Mutating an antibody Fv against a SPOR domain-containing protein

The target was a SPOR domain-containing protein from Wilnyevirus.

Target sequence, possibly a single domain (residues cited without a prefix): MASQYLKVVTSGKYYADSFFEYFYTFETTNPANTWVAAGVKSSVNYVVSPNFSTQDEAERYLEKLLK

Starting Fv (heavy chain H: and light chain L:, each numbered sequentially): VH: QVQLQQPGAELVKPGASVKLSCKASGYISKFTLLHWVKQRPGRGLEWIGRIFPMRSKIAYNEKFKSKATLQVDKPSSTAYMQLSSLTSEDSAVYYCARLDLRGYYAFDYWGQGTTLTVSS VL: QAVVTQESALTTSPGETVTLTCRSSTGAVTTNNFANWVQEKPDHLFTGLIGGTSKRVPGVPARFSGSLIGDKAALTITGGQTEDEAIYFCALEIGSSDVFGGGTKLTVL

Co-folded model of the target and the binder:
Amino acid sequence: MASQYLKVVTSGKYYADSFFEYFYTFETTNPANTWVAAGVKSSVNYVVSPNFSTQDEAERYLEKLLK
Amino acid sequence: QVQLQQPGAELVKPGASVKLSCKASGYISKFTLLHWVKQRPGRGLEWIGRIFPMRSKIAYNEKFKSKATLQVDKPSSTAYMQLSSLTSEDSAVYYCARLDLRGYYAFDYWGQGTTLTVSS
Amino acid sequence: QAVVTQESALTTSPGETVTLTCRSSTGAVTTNNFANWVQEKPDHLFTGLIGGTSKRVPGVPARFSGSLIGDKAALTITGGQTEDEAIYFCALEIGSSDVFGGGTKLTVL
Repeated sequence: MASQYLKVVTSGKYYADSFFEYFYTFETTNPANTWVAAGVKSSVNYVVSPNFSTQDEAERYLEKLLK
Repeated sequence: QVQLQQPGAELVKPGASVKLSCKASGYISKFTLLHWVKQRPGRGLEWIGRIFPMRSKIAYNEKFKSKATLQVDKPSSTAYMQLSSLTSEDSAVYYCARLDLRGYYAFDYWGQGTTLTVSS
Repeated sequence: QAVVTQESALTTSPGETVTLTCRSSTGAVTTNNFANWVQEKPDHLFTGLIGGTSKRVPGVPARFSGSLIGDKAALTITGGQTEDEAIYFCALEIGSSDVFGGGTKLTVL
């Protein structure tokens, strides 16, 4: 199966999507009132999206990213 | 509203295998984890494992890696856990639970549990 | 194997504030442990209360709050009600695993 690579925003590094155990969206605290999508590996989150003003935007971004 | 439907009971013989089901009767988001949890009297809750249905990615409690096998059938919205080489230590109530990955990251829906009895 | 430890039992009274705690054997609990709180009532009725340390599940009464206090996760019930008598489990994500605590039996007298 083909893997795609995801850029982790905070480090600028690329990871195969298969590296991550699952993905989720969450509201950021700095900056406040924004939302991001992240992959999770061994209790470490890796932000893979820009900041969005709504949770729906972060969810749609993640859905498109992981097609 | 999501409901997780599990059979109430299963009676099996030692050494056999059993496949426990957990059917969602409502919408299941792509951003969910399905967890399996074992409860024995006085032993609290033991986490068996989880599956991320979107990518079919599974994590197991090391204790259960050779005991349990998780899978999901997306068309029917049904998760399965197969337990192999059953012993009396496997007699317990088994729950499936949904963890919602959208914002609150919580075990928000639980099945009623399946009581598994392993008896000769 | 990581161990998650909770008080075995606590007693409170209606209207009082009580705090349940959740400790990890592997170190301080942080937001990366995605602490969860689940209520069990008679007949194996499980209800999710809190996820991601502090996020209340929709429909859960506002008297339930989650936080980190020192090196532990905490569930605080502000102004407890008689119907809050239950067993409360925490779960922590540690590494690639989820680990449940032994549960706290809360008695409301």

All structures and effects on binding were computed with a model, and none was measured.

Trial 1 combined H:F52R with L:I94V. H:F52 rested against the target's Y22 and F23, while L:I94 only grazed S43. The pair was predicted to be severely damaging, and the starting design remained the baseline. The model could not place the variant reliably, so there were no new contacts to examine. A charged side chain may have suited this aromatic patch poorly, although the mutations were not separated.

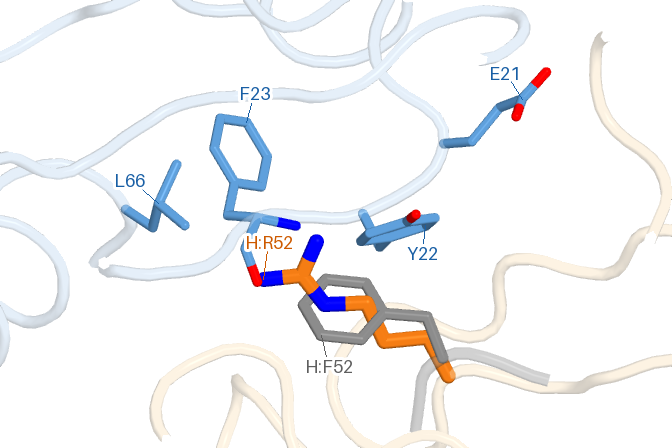
H:F52R overlaid on the baseline pose near Y22 and F23, with the old side chain in gray, the new one in orange and target residues in blue. Throughout, dashed lines are the polar contacts of just the one model drawn; the text goes by what most predictions agree on, which may be fewer bonds.

Trial 2 made H:L101F in CDR-H3, where the leucine lay against Y22 and Y24 and shared a backbone hydrogen bond with T25. Predicted binding was essentially unchanged, and the mutation was not kept. Phenylalanine met both tyrosines but lacked the backbone bond, while H:K30 gained contact with E63 and H:Y105 with F26. Either hydrophobic side chain seemed able to cover this surface.

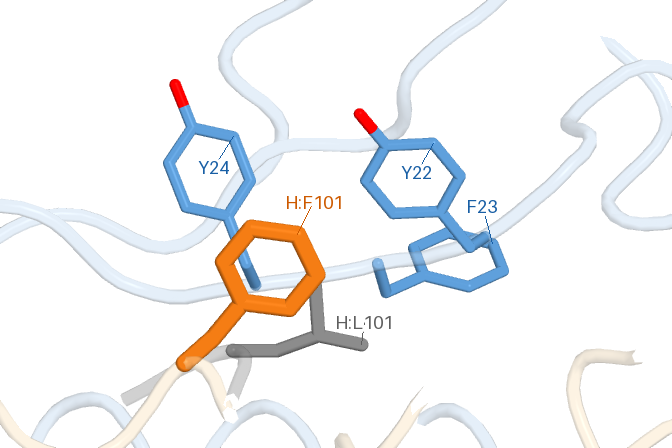
H:L101F beside the target's Y22, F23 and Y24.

Trial 3 introduced L:E93R in CDR-L3. The glutamate touched and hydrogen-bonded to Y22, bonded to S43 through its backbone, and sat close to the similarly charged E21. The variant scored far above the starting design and became the baseline. Arginine preserved both interactions with Y22, though not the bond to S43, and elsewhere H:K30 formed a salt bridge with E63. Because the arginine made no salt bridge with E21, the gain probably owed more to the removal of repulsion between acidic side chains than to direct pairing.

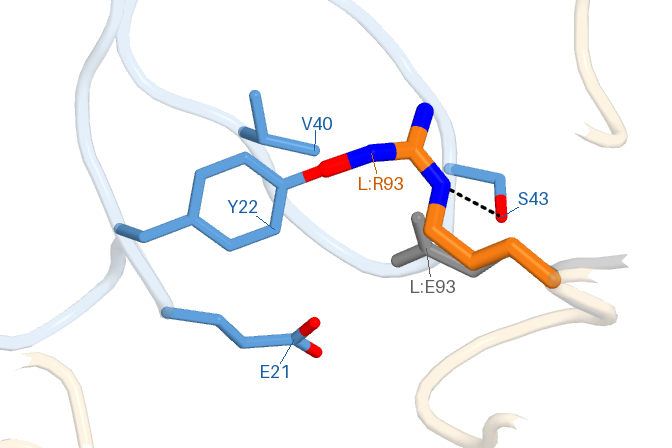
L:E93R among the target's E21, Y22, V40 and S43.

Trial 4 paired H:F52W with H:M54L in CDR-H2, replacing the ring on Y22 and F23 and a methionine that scarcely reached L66. Predicted binding was sharply reduced, and both mutations were dropped. Tryptophan retained the aromatic contacts, both new residues pressed against L66, and L:N32 gained a hydrogen bond to N45. However, H:K30 lost its salt bridge with E63, H:F31 its contact with E59, and H:R55 its bond to the L66 backbone. Together the mutations may have shifted the heavy chain on the target helix carrying those residues.

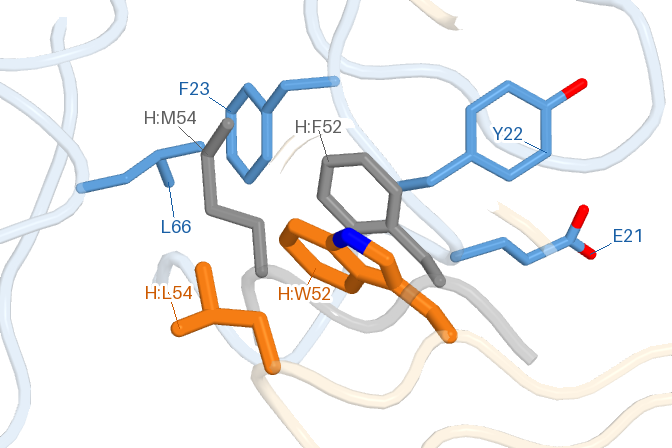
H:F52W and H:M54L with the target's Y22, F23 and L66.

Trial 5 tested H:F52V and H:R55Y. Alongside the contacts of H:F52 with Y22 and F23, H:R55 supplied a salt bridge to D17 and a hydrogen bond to the L66 backbone. By the model, this variant was much less likely to bind, so the baseline stood. No dependable binding arrangement emerged. Shrinking the aromatic residue, removing the charge opposite D17, or both could have been responsible.

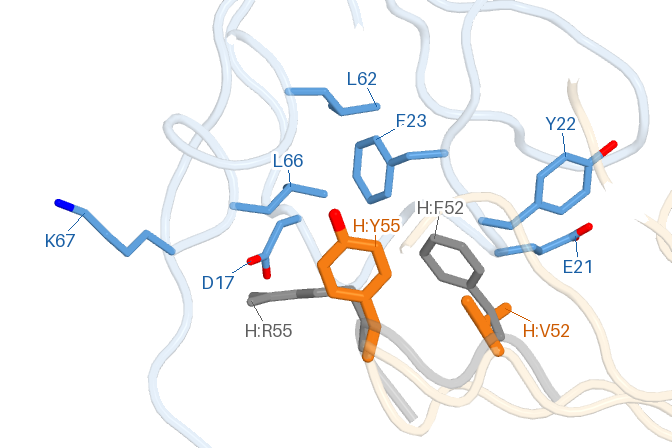
H:F52V and H:R55Y superimposed on the baseline pose near D17, Y22, F23 and L66.

Trial 6 made H:F31R in CDR-H1, where phenylalanine lay across the helical residues E59, L62 and E63. The mutation was expected to hurt considerably and was rejected. Arginine stayed against L62 and formed a salt bridge with E59, and H:M54 settled against L66, but position 31 no longer met E63 and H:R102 lost its own bridge to E59. The design apparently gave up broad packing merely to exchange one partner of E59 for another.

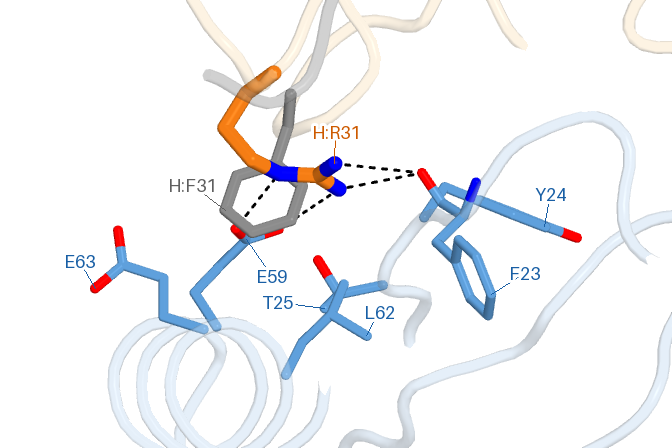
H:F31R beside the target's E59, L62 and E63.

Trial 7 joined L:F34H to L:R93K. The phenylalanine contacted Y24, and the arginine both touched and hydrogen-bonded to Y22. This variant scored below the baseline and was set aside. Lysine remained against Y22 without the hydrogen bond, adding a salt bridge to E21 and a bond to S43. Histidine hardly reached Y24, and H:Y105 lost its bond to the T25 backbone. Poorer contact along this strand may have outweighed the new salt bridge, but neither mutation could be blamed individually.

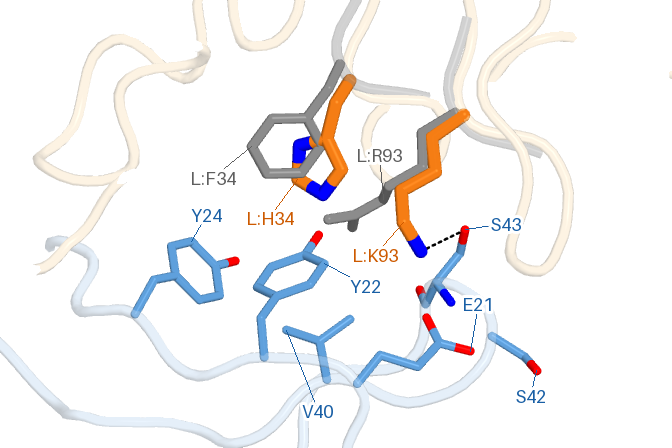
L:F34H and L:R93K with the target's E21, Y22, Y24 and S43.

Trial 8 examined H:F52W alone, enlarging the ring that met Y22 and F23. It was predicted to be strongly damaging and was not adopted. Tryptophan again reached L66, as did H:M54, while the salt bridges from H:K30 to E63 and H:R102 to D56 disappeared, along with the contact between H:K57 and E21. Tryptophan was therefore sufficient for a large loss without H:M54L, perhaps because its bulk altered the fit.

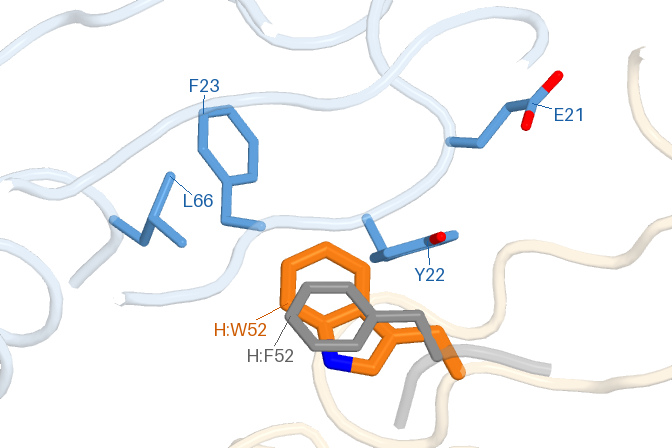
H:F52W near the target's E21, Y22, F23 and L66.

Trial 9 combined H:M54L with H:Y105L. The methionine brushed L66, while in this baseline the tyrosine leaned on Y24 and hydrogen-bonded to the T25 backbone. The pair was predicted to be tolerated, without a gain that would change the baseline. H:L54 remained marginal to L66 and H:L105 still covered Y24, but the bond to T25 and the bridge between H:K30 and E63 were absent. The tyrosine's hydrogen bond thus appeared dispensable in this setting.

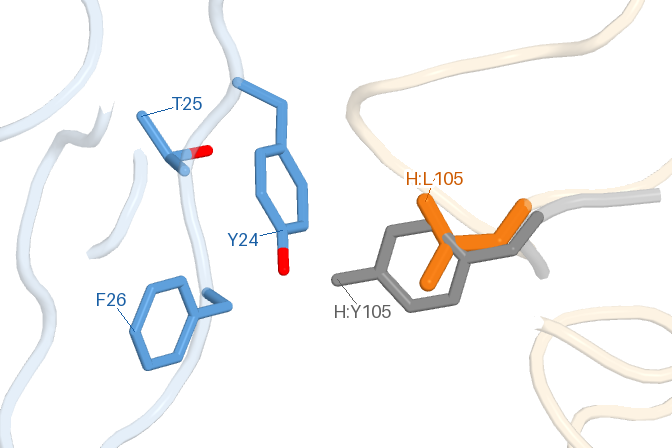
H:Y105L beside the target's Y24, T25 and F26.

Trial 10 coupled H:Y105L with L:F34M. Both original rings contacted Y24, and the tyrosine also bonded to the T25 backbone. Predicted binding was improved, and both mutations joined L:E93R in the new baseline. Leucine maintained contact with Y24 without bonding to T25, whereas methionine left Y24 and only skimmed Y22. These contacts did not explain the gain. Comparison with trial 9 hinted at a role for L:F34M, but that trial also carried H:M54L, so the credit belonged to the pair.

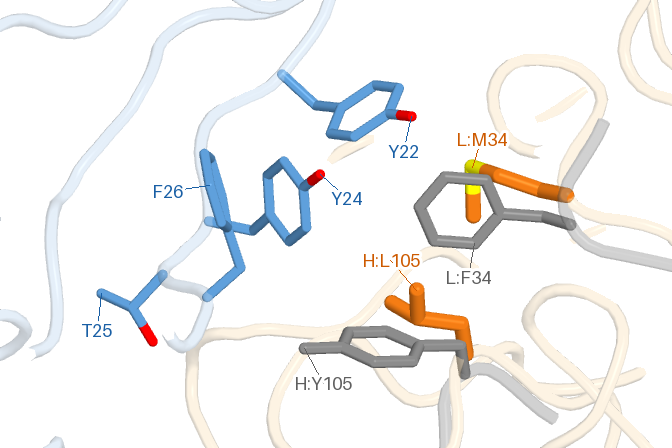
H:Y105L and L:F34M around the target's Y22, Y24 and T25.

Trial 11 applied H:F52W and H:K57R. The phenylalanine still sat on Y22 and F23, and the lysine touched E21 while bonding to the backbones of S18 and F20. The model judged this variant less likely to bind, and it was discarded. Tryptophan added L66 to the aromatic contacts. Arginine lay against D17 and S18, bonded to the backbones of D17 and F20, and formed a salt bridge with D17. Given trial 8, tryptophan was the likelier source of the loss.

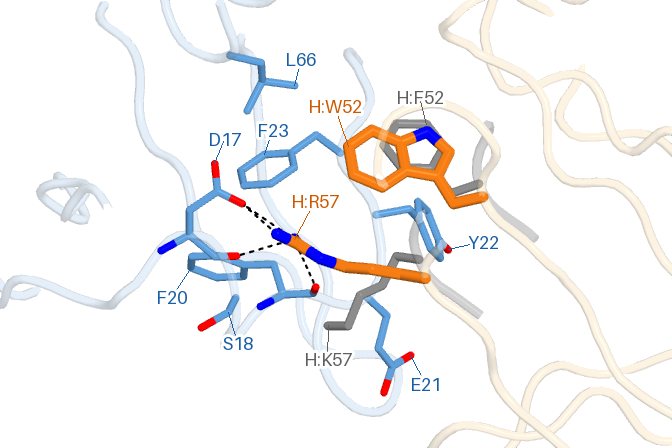
H:F52W and H:K57R with the target's D17, S18, F20, Y22 and F23.

Trial 12 paired H:F52W, at the contact with Y22 and F23, with H:D100N, at a CDR-H3 residue that had no persistent target partner. Predicted binding was reduced, leaving the baseline in place. Asparagine likewise found no lasting contact, while tryptophan kept both aromatic partners and met L66, as did H:M54. Suspicion again fell on the larger ring, although the contacts showed no evident defect.

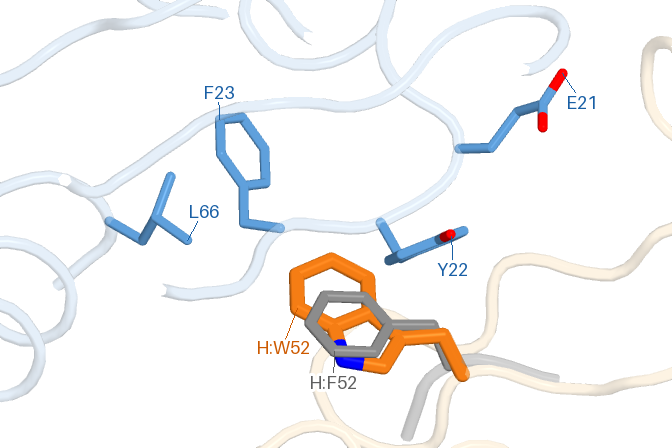
H:F52W facing the target's Y22, F23 and L66.

Trial 13 made H:R50L, replacing a CDR-H2 arginine that formed a salt bridge with E21. The variant scored far below the baseline and was not retained. Its position on the target could not be predicted with confidence. Leucine cannot pair with a carboxylate, so it probably left E21 inside the interface without an important countercharge, a reading consistent with the predicted benefit of replacing a nearby glutamate in trial 3.

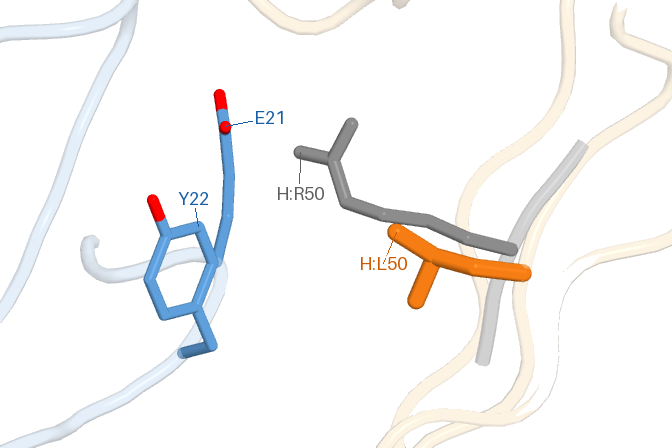
H:R50L laid over the baseline pose beside the target's E21 and Y22.

Trial 14 combined H:L105I with L:N32Y. The leucine rested on Y24, and the asparagine made only glancing contact with S43. Together they were expected to hurt severely, and neither was carried forward. The model produced no trustworthy complex. Isoleucine's branching near the backbone or tyrosine's bulk near S43 might have disturbed the fit, but the trial could not distinguish these possibilities.

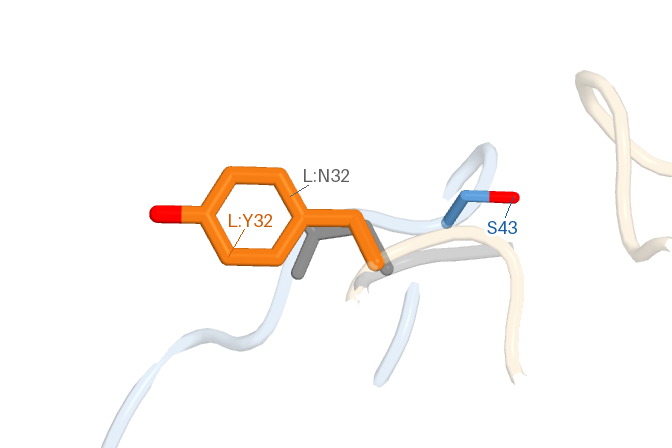
L:N32Y placed on the baseline pose next to the target's S43.

Trial 15 tested H:F52W by itself on the baseline from trial 10, where phenylalanine contacted Y22 and F23. Predicted binding was greatly reduced, and phenylalanine stayed. Tryptophan kept those partners and reached L66, as did H:M54, while H:L101 and H:G103 gained backbone hydrogen bonds with T25. The added contacts gave no explanation for the loss. Trials 11 and 12 had fared less badly on the same baseline, suggesting that H:K57R and H:D100N each softened the cost of tryptophan.

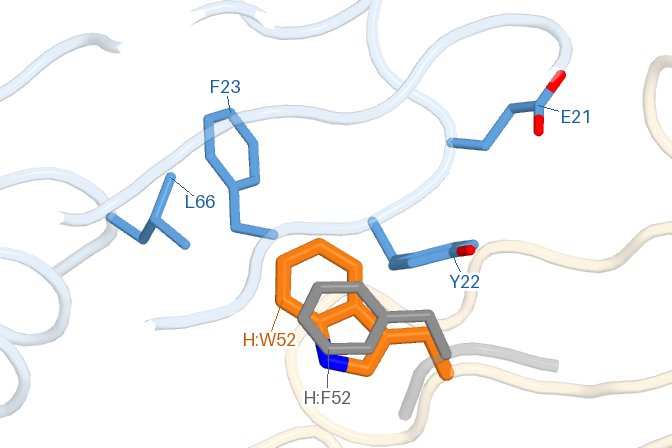
H:F52W alongside the target's E21, Y22, F23 and L66.

Trial 16 brought together H:T32E and H:K57R. The threonine had no stable contact with the target, whereas the lysine touched E21 and bonded to the S18 and F20 backbones. Predicted binding was about the same, so the baseline was kept. Glutamate also went without a steady partner. Arginine bridged to D17, bonded to the D17 and F20 backbones and lay against S18 and E21, while H:K30 gained packing with E63 and H:R55 with D17. Either basic residue seemed able to serve at H:57, unless the two mutations had offsetting effects.

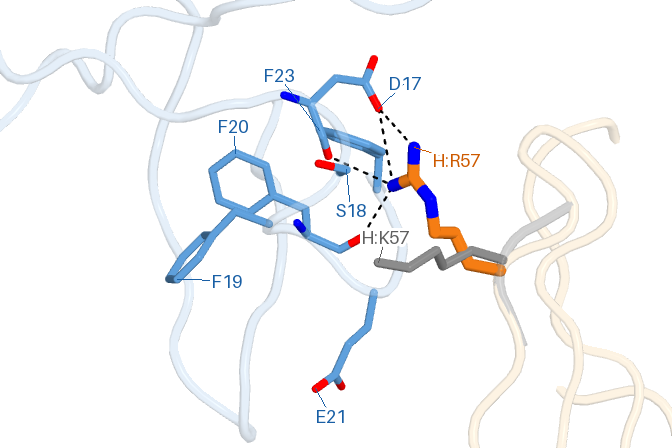
H:K57R near the target's D17, S18, F20 and E21.

Trial 17 made H:F52M, exchanging the ring on Y22 and F23 for a flexible hydrophobic chain. The mutation was predicted to be highly damaging and was rejected. Methionine touched only Y22, H:L33 lost contact with Y22, and H:F31 lost contact with E59. H:R102 took over the salt bridge with E63 from H:K30, which bonded instead to the backbones of E63 and L66. Hydrophobicity alone appeared insufficient, and with the tryptophan results this suggested a need for phenylalanine's particular size and shape.

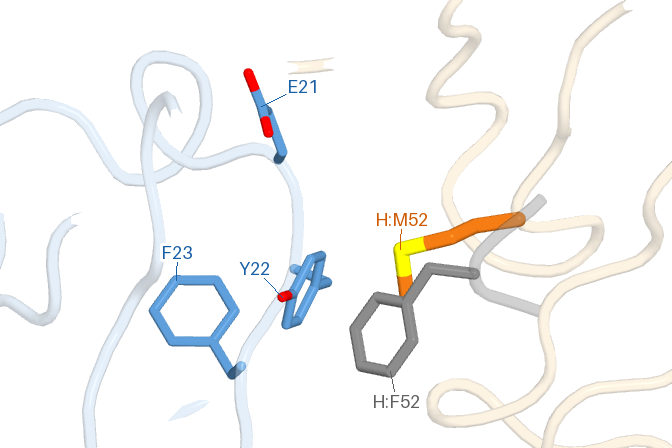
H:F52M beside the target's E21, Y22 and F23.

The best design overall was that of trial 10, which carried L:E93R, H:Y105L and L:F34M. It scored far above the starting Fv, and its interface was predicted with confidence.

Final sequence: VH: QVQLQQPGAELVKPGASVKLSCKASGYISKFTLLHWVKQRPGRGLEWIGRIFPMRSKIAYNEKFKSKATLQVDKPSSTAYMQLSSLTSEDSAVYYCARLDLRGYLAFDYWGQGTTLTVSS VL: QAVVTQESALTTSPGETVTLTCRSSTGAVTTNNMANWVQEKPDHLFTGLIGGTSKRVPGVPARFSGSLIGDKAALTITGGQTEDEAIYFCALRIGSSDVFGGGTKLTVL

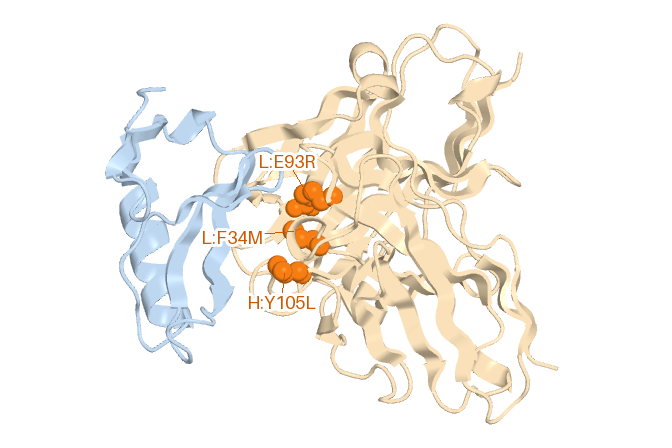
The final complex, with the target in pale blue, the Fv in pale orange and the mutated side chains as orange spheres.

Taken together, the predictions favored a binder that covered the target's aromatic strand, Y22 to Y24, with well-fitted hydrophobic side chains. The most thoroughly tested preference was for phenylalanine at H:52, spanning Y22 and F23. H:L33, H:L101 and H:L105 completed this surface, with phenylalanine also tolerated at H:101, and leucine at H:105 favored together with methionine at L:34. On the neighboring helix, H:31 was better as phenylalanine than as arginine, despite the acidic residues nearby.

Around this core, the predictions favored positive charge facing the target's acidic residues, above all arginine at H:50 opposite E21 and arginine in place of glutamate at L:93. In the final model, H:K30, H:R55 and H:R102 supplied further salt bridges, H:K57 bonded to the target backbone, and L:G95 and L:S96 held S43, S42 and E21 through hydrogen bonds, although none of these was mutated alone. The choices to avoid were an acidic residue beside E21, loss of the charge at H:50, and replacement of the phenylalanines at H:31 and H:52, even when the substitute offered an extra contact or a new salt bridge.